# Fitting a minibinder to the UPF0434 protein N838_29385

How does a helical binder hold a surface made largely of loops? This site on the UPF0434 protein N838_29385, from Chromatiaceae, mixes greasy side chains with prolines, charges and exposed backbone. Covering nonpolar groups generally pays, but each polar group taken out of water needs a new partner.

Target sequence: MALWHDRALAPNLGLGPPPAGPSTWPQPENESPVMLNKTLLDILVCPVTKGPLHYDRDQAELISVAGRLAYPIRNDIPILLEDEARALSDDEVAHWRQR

Starting minibinder, 94 residues: SLLERLKEVAAVHFYSFLYIKARETGNELAFERLKIIARYLNRGNYDRALELEQILLREHATRREVLEYVEKNVKFEKDREYAKKVVEETFKNQ

Structure prediction before any mutation:
């Protein structure tokens, strides 16, 4: 069956017979993509402070005011790792504290 | 439900770990797989996202690496306990 037509790309999957993947894994087709899930944003917290996060859409970041950190968002998924976070300036902290 | 929230939090953290790992190694195939995982995450299919993430974790990380990540980055006890259970299941035959 050619459902796994990218078999050469799939040796790293360790799946045995693939459950149902062309080139390995099925994905939704031709539907409007769901943007970053707002419900997900409501349940995520800063991994450092456990405090709330602000969404900075323009910078594609999640802002932890208490942690003074901005976490990047890649592929519409937050990268909640302190080592990947950008430090906020004092002006940025003051800005987001007012929000 | 609580279980769905635990799955979602674990899946997002494993996605973040795997994304950094793929970036560090320049692994273009892993990035393509992560795009698929992200689509499942964004549609709320956390069971499928976790299944796929477990496969990548076994291929690209050790149990120790992932447990250290979970301990450092998952702050709430219930979320951390659940993520650790997923890690132990992921590597149970090693």
């Amino acid at each position: 069956m050619a459902l796994w037509h990218d078999r050469a790309l799939a040796p790293n999957l360790g799946l045995g017979p693939p459950p149902a993947g062309p080139s390995t894994w099925p994905q939704p087709e031709n539907e409007s993509p769901v943007m970053l899930n707002k419900t997900l944003l409501d349940i995520l917290v800063c991994p450092v402070t456990k405090g709330p996060l602000h969404y900075d859409r323009d910078q594609a970041e999640l802002i932890s005011v208490a942690g003074r950190l901005a976490y990047p968002i890649r592929n519409d998924i937050p990268i909640l790792l302190e080592d990947e976070a950008r430090a906020l300036s004092d002006d940025e902290v003051a800005h987001w504290r007012q929000r | 439900s609580l279980l769905e929230r635990l799955k979602e939090v674990a899946a997002v953290h494993f996605y973040s770990f795997l994304y950094i790992k793929a970036r560090e190694t320049g692994n273009e195939l892993a990035f393509e797989r992560l795009k698929i995982i992200a689509r499942y995450l964004n549609r709320g299919n956390y069971d499928r996202a976790l299944e796929l993430e477990q496969i990548l974790l076994r291929e690209h990380a050790t149990r120790r690496e992932v447990l250290e990540y979970v301990e450092k980055n998952v702050k709430f006890e219930k979320d951390r306990e659940y993520a650790k259970k997923v890690v132990e299941e992921t590597f149970k035959n090693q």

All structures and binding changes here are computed predictions, not laboratory observations. Each design makes one replacement in the incumbent, the best binder so far, and is compared with it.

## Helices 4 and 2

Problem: Y69M exchanges a tyrosine on binder helix 4 for methionine. The starting binder cannot be placed reliably on the target, so the tyrosine's contacts are unknown. Is this design predicted to bind more tightly or more loosely?

Solution: Far more tightly, and it becomes the incumbent. M69 rests against target L81. A flexible, nonpolar chain plausibly suits that leucine better than a rigid phenol, though the uncertain starting pose makes this tentative.

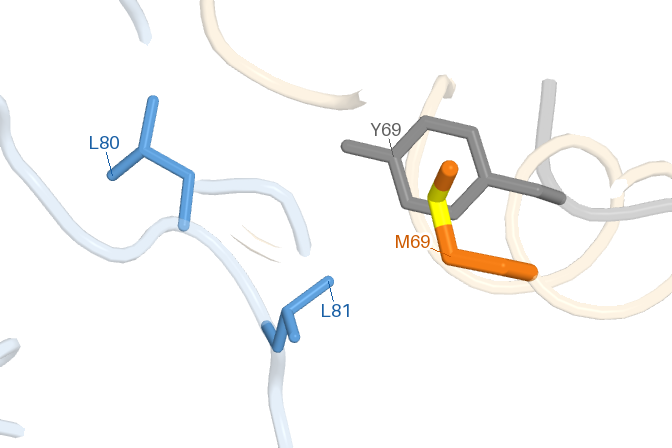
Y69M near target L80 and L81, with the old side chain gray, the new one orange and target residues blue. The close-ups each come from a single predicted structure, whose polar contacts are dashed; some don't hold up in repeat predictions, and the text doesn't count them.

Problem: Binder R33, on helix 2, lies against target W25. Should we expect R33N to weaken or strengthen the grip?

Solution: It is predicted to weaken it, so R33 stays. N33 touches target L9 instead, while binder R39 and R43 gain hydrogen bonds to target Q27 and the E29 backbone, respectively. These apparently cannot make up for losing a long side chain against the tryptophan.

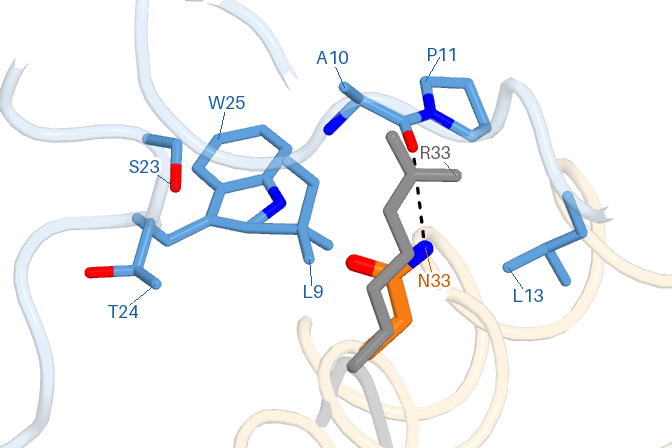
R33N with nearby target residues, including L9, S23 and W25.

## Helix 1 and the loop after helix 4

Problem: Binder E8, on helix 1, touches target L40 and I43. Would E8A make the binder better?

Solution: Probably yes, by a large predicted margin, and E8A is carried forward. A8 keeps the I43 contact, while binder V12 and Y46 now meet target L40. Removing a charge from this greasy patch probably lets the surrounding side chains settle onto it.

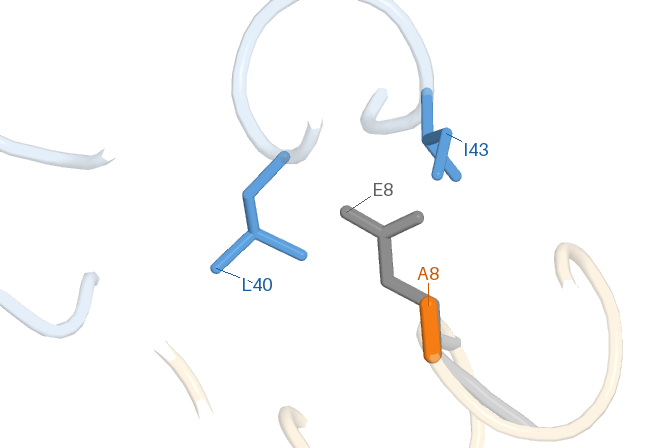
E8A beside target L40 and I43, with the old binder overlaid on the new pose.

Problem: K75A trims a lysine in a binder loop, where it leans on target P47. Indicate whether this raises, lowers or preserves predicted binding.

Solution: It raises it, making Y69M+E8A+K75A the incumbent. A75 contacts target K50 instead. One likely benefit is the removal of a positive charge near that lysine.

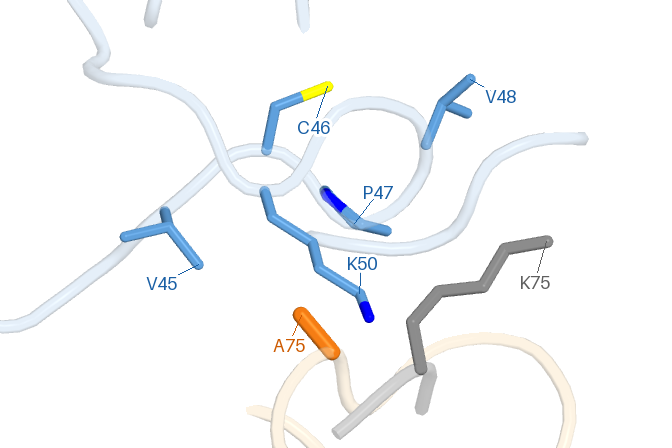
K75A beside the target loop containing V45, P47 and K50.

Problem: Binder I20, on helix 1, sits against target I79 and E84. True or false: I20K is expected to outperform the incumbent.

Solution: False; the two roughly tie, and I20 stays. K20 touches target L81 and E84 and forms a salt bridge with D83, while binder K72 loses its own bridge to D83. The design seems to trade one ion pair for another.

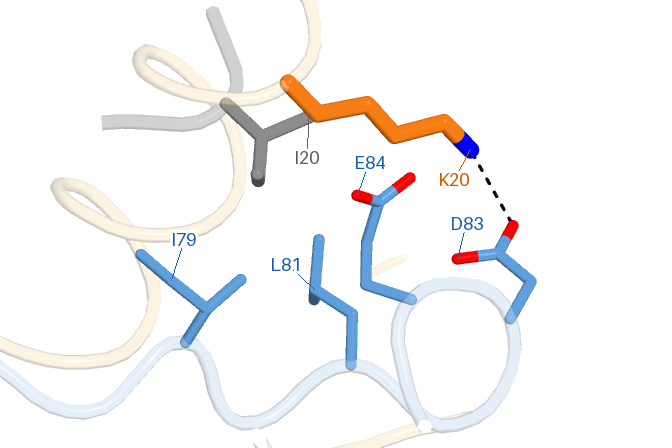
I20K among target I79, L81, D83 and E84.

## Helix 4 and the target's acidic helix

Problem: Binder N73, on helix 4, contacts target L81 and hydrogen-bonds to the backbone of E82. Relative to the incumbent, is N73W a tighter or a looser binder?

Solution: Far looser in the prediction, so it is set aside. W73 touches target L81 and E82, but the hydrogen bond disappears and binder M69 loses contact with L81. The bulky ring probably disrupts both a polar anchor and the packing beside it.

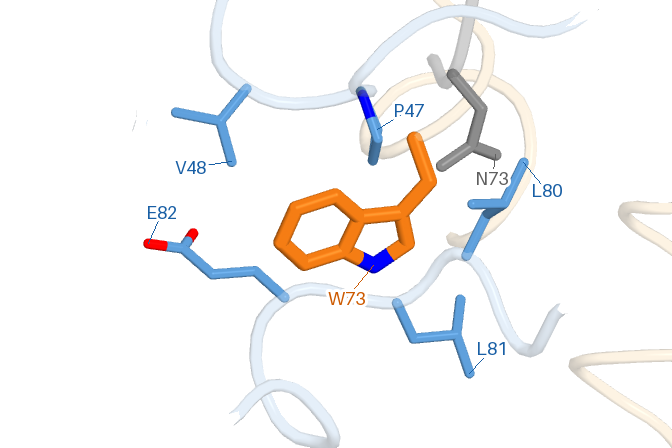
N73W with target P47, V48, L80, L81 and E82.

Problem: Next door, binder K72 forms a salt bridge with target D83. Can you tell whether K72R weakens or strengthens the grip?

Solution: Neither; the modelled grip is essentially unchanged, and K72 remains. R72 pairs with both target E82 and D83. Elsewhere, binder L29 and E32 reach target P22, and binder R39 bonds to the backbone of target N30. The added contacts bring no evident gain, perhaps because lysine already supplies the useful charge.

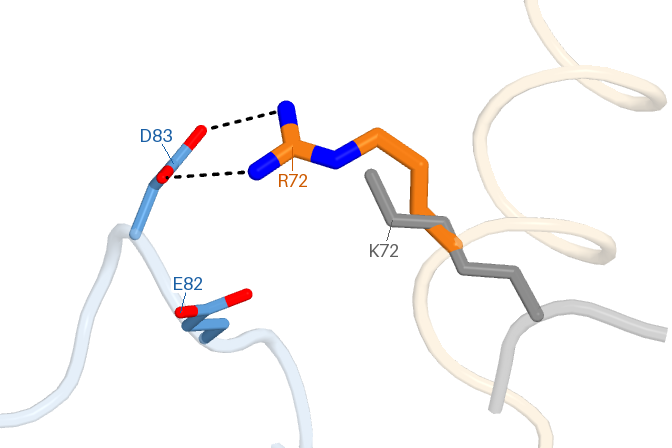
K72R facing target E82 and D83.

## Helices 2 and 3

Problem: R43D reverses a charge on binder helix 2, where the arginine rests on target P28. Would it improve the binder?

Solution: Probably not; predicted binding looks unchanged, and the incumbent stands. D43 only grazes P28, and the binder shifts its position. The arginine's contact appears to contribute little.

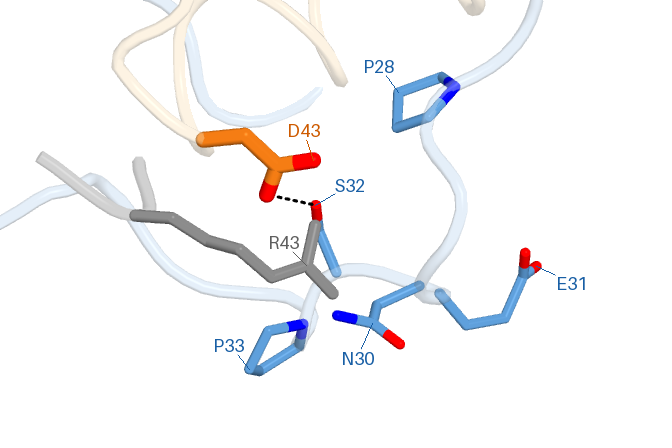
R43D near target P28, N30, E31, S32 and P33.

Problem: Binder L56, on helix 3, meets target W25. Does L56F raise, lower or preserve binding?

Solution: It preserves computed binding and is not adopted. F56 still meets W25, while binder I20 loses touch with target I79. An aromatic ring seems to offer no net advantage over leucine here.

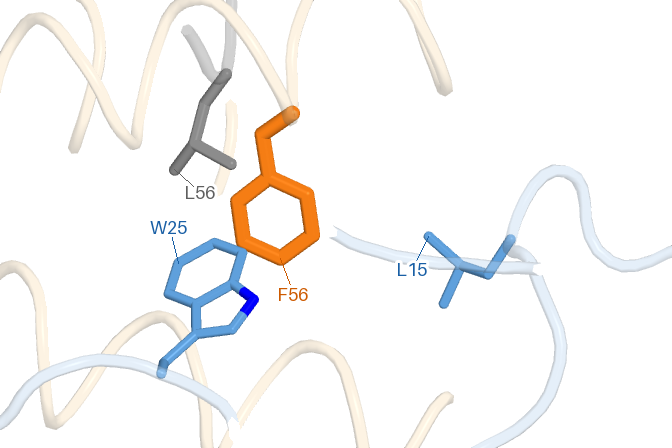
L56F beside target L15 and W25.

Problem: Binder R39, on helix 2, hydrogen-bonds to target Q27 and lies against P28. True or false: R39W would bind better than the incumbent.

Solution: False; a tie is predicted, so R39 stays. W39 keeps the P28 contact and bonds to the backbone of target N30 instead. Binder N42 gains contact with target D76, while binder I36 and R43 lose target Q27 and P28, respectively. Gains and losses may cancel.

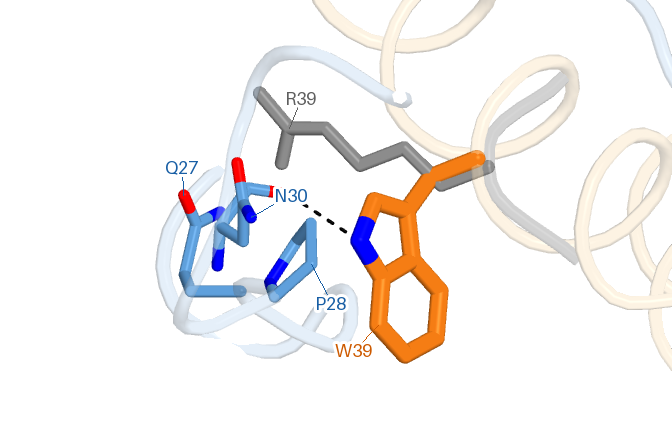
R39W with target Q27, P28 and N30.

Problem: Binder Y40, also on helix 2, hydrogen-bonds to the backbone of target P26 and touches P28. Is Y40P tighter or looser than the incumbent?

Solution: Neither; predicted affinity about matches, and Y40 is retained. P40 has no lasting target contact, and the pose moves. Binder Y15 loses its bond to the backbone of target R74, and binder I36 and R43 part from target Q27 and P28. Proline also tends to strain helices, and the contacts do not explain why all this is tolerated.

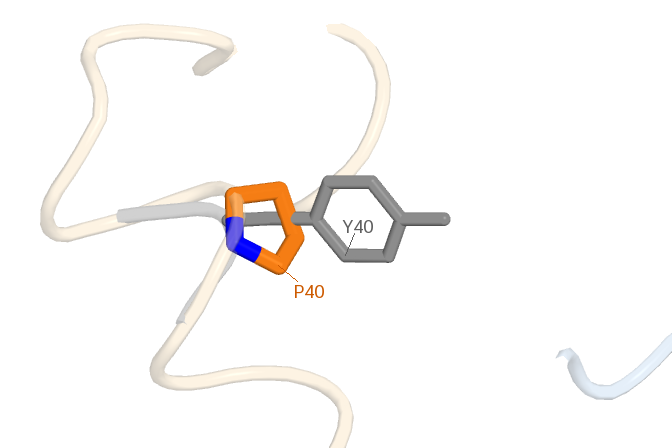
Y40P with the old binder overlaid on the new pose and no target residue near enough to draw.

Problem: Binder Y46, on helix 3, leans on target L40. Would you say Y46M weakens or strengthens the grip?

Solution: Neither, by the prediction, so the incumbent holds. M46 still covers L40, though binder N42 no longer nestles against target N37. Either side chain probably offers the leucine enough nonpolar surface.

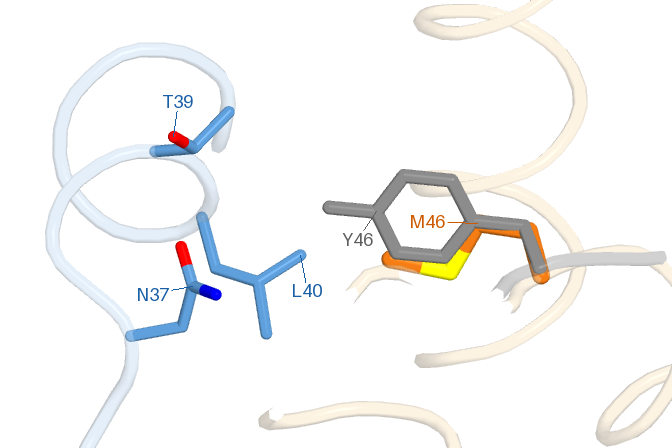
Y46M near target N37, T39 and L40.

Problem: R43N puts a small, neutral amide in place of the binder arginine that touches target P28. Would this make a better binder?

Solution: Probably not; computed binding looks the same, and R43 stays. N43 scarcely reaches P28. As with aspartate, the result suggests that neither length nor positive charge is essential here.

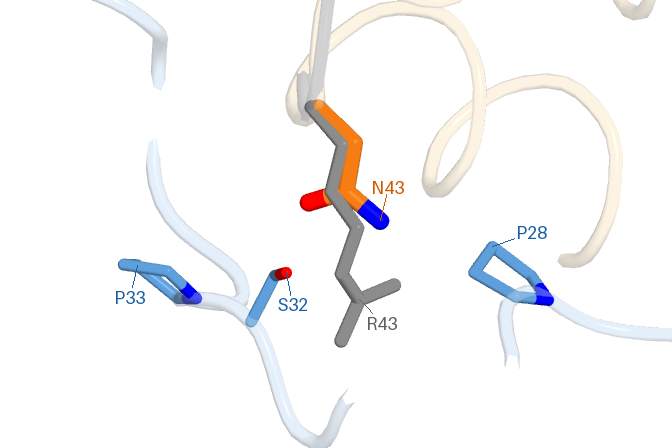
R43N near target P28, S32 and P33, with the old binder overlaid on the new pose.

Problem: Y40E removes the binder tyrosine that bonds to the backbone of target P26 and rests on P28. Decide whether it raises, lowers or preserves binding.

Solution: It preserves predicted binding and is not carried forward. E40 finds no stable partner on the target, and the binder repositions. Its I36 moves from target Q27 to P26, and its R43 leaves target P28 for a salt bridge with E29. Taken with Y40P, this suggests that the loop accepts several arrangements.

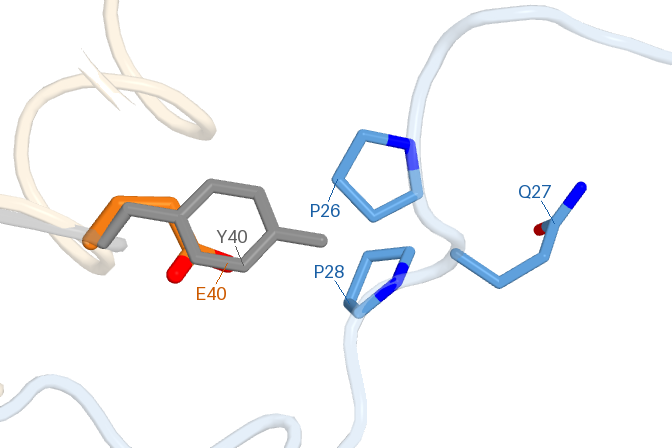
Y40E beside target P26, Q27 and P28.

## Helices 1 and 3

Problem: Binder H13, on helix 1, contacts target L80. True or false: H13W would outperform the incumbent.

Solution: False; it is predicted to underperform, so H13 remains. W13 touches target L44, P47 and L80 and bonds to the L80 backbone. Binder L29 also reaches target P22, and binder R43 bonds to the backbone of target S32. However, binder N73 loses its bond to the backbone of target E82. The large ring may disturb that anchor, which N73W also loses.

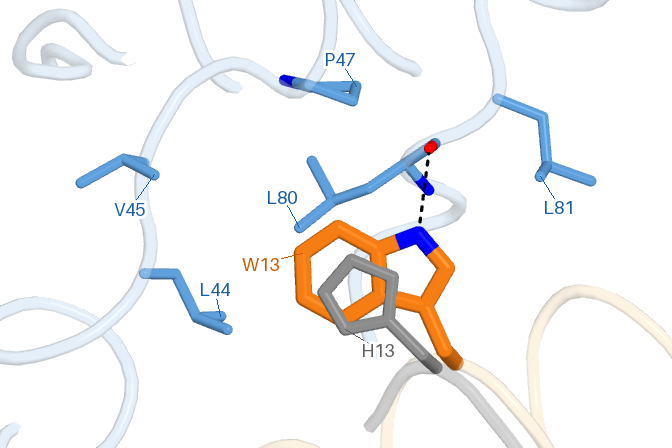
H13W among target L44, V45, P47, L80 and L81.

Problem: Binder R48, on helix 3, makes no persistent contact with the target. Is R48K a tighter or a looser binder than the incumbent?

Solution: Neither; modelled affinity is about equal, and R48 stays. K48 likewise does not engage the target, which probably explains why exchanging one cation for another matters so little.

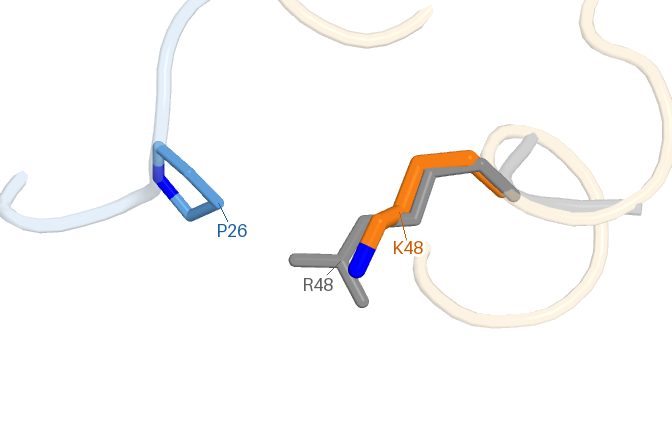
R48K with target P26.

## What the target wants from a binder

The best design overall is Y69M+E8A+K75A, with a confidently modelled interface and far better predicted binding than the start.

Final sequence: SLLERLKAVAAVHFYSFLYIKARETGNELAFERLKIIARYLNRGNYDRALELEQILLREHATRREVLEMVEKNVAFEKDREYAKKVVEETFKNQ

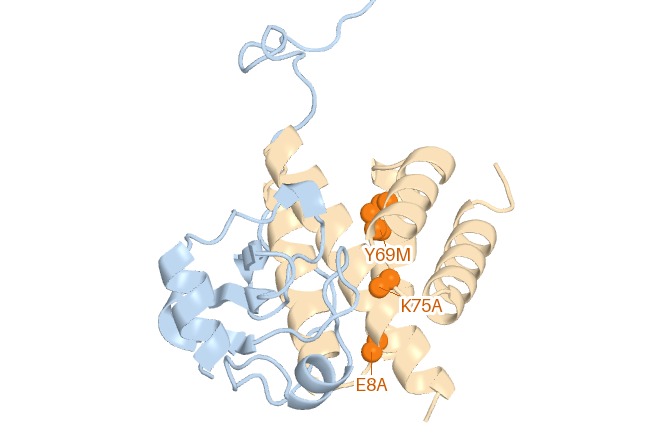
The final complex, with the target pale blue, the binder pale orange and the side chains of Y69M+E8A+K75A as orange spheres.

The predictions favor a flexible, nonpolar methionine at binder position 69 against target L81. They also favor small, uncharged side chains at position 8, beside target L40 and I43, and at position 75, beside target K50. They support keeping a long arginine at 33 against target W25, a modestly sized histidine at 13 against target L80, and an asparagine at 73 that bonds to the backbone of target E82.

In the final model, binder Y15, S16 and N42 also bond to target backbone, binder R23 pairs with target E84, and binder I36, I37, L52 and I55 surround target W25. No design tests these positions directly.

Binder positions 20, 39, 40, 43, 46, 48, 56 and 72 tolerate the replacements tried, without predicted gain. The predictions argue against tryptophan at 13 or 73 and against shortening R33 to asparagine, even where new contacts appear in exchange.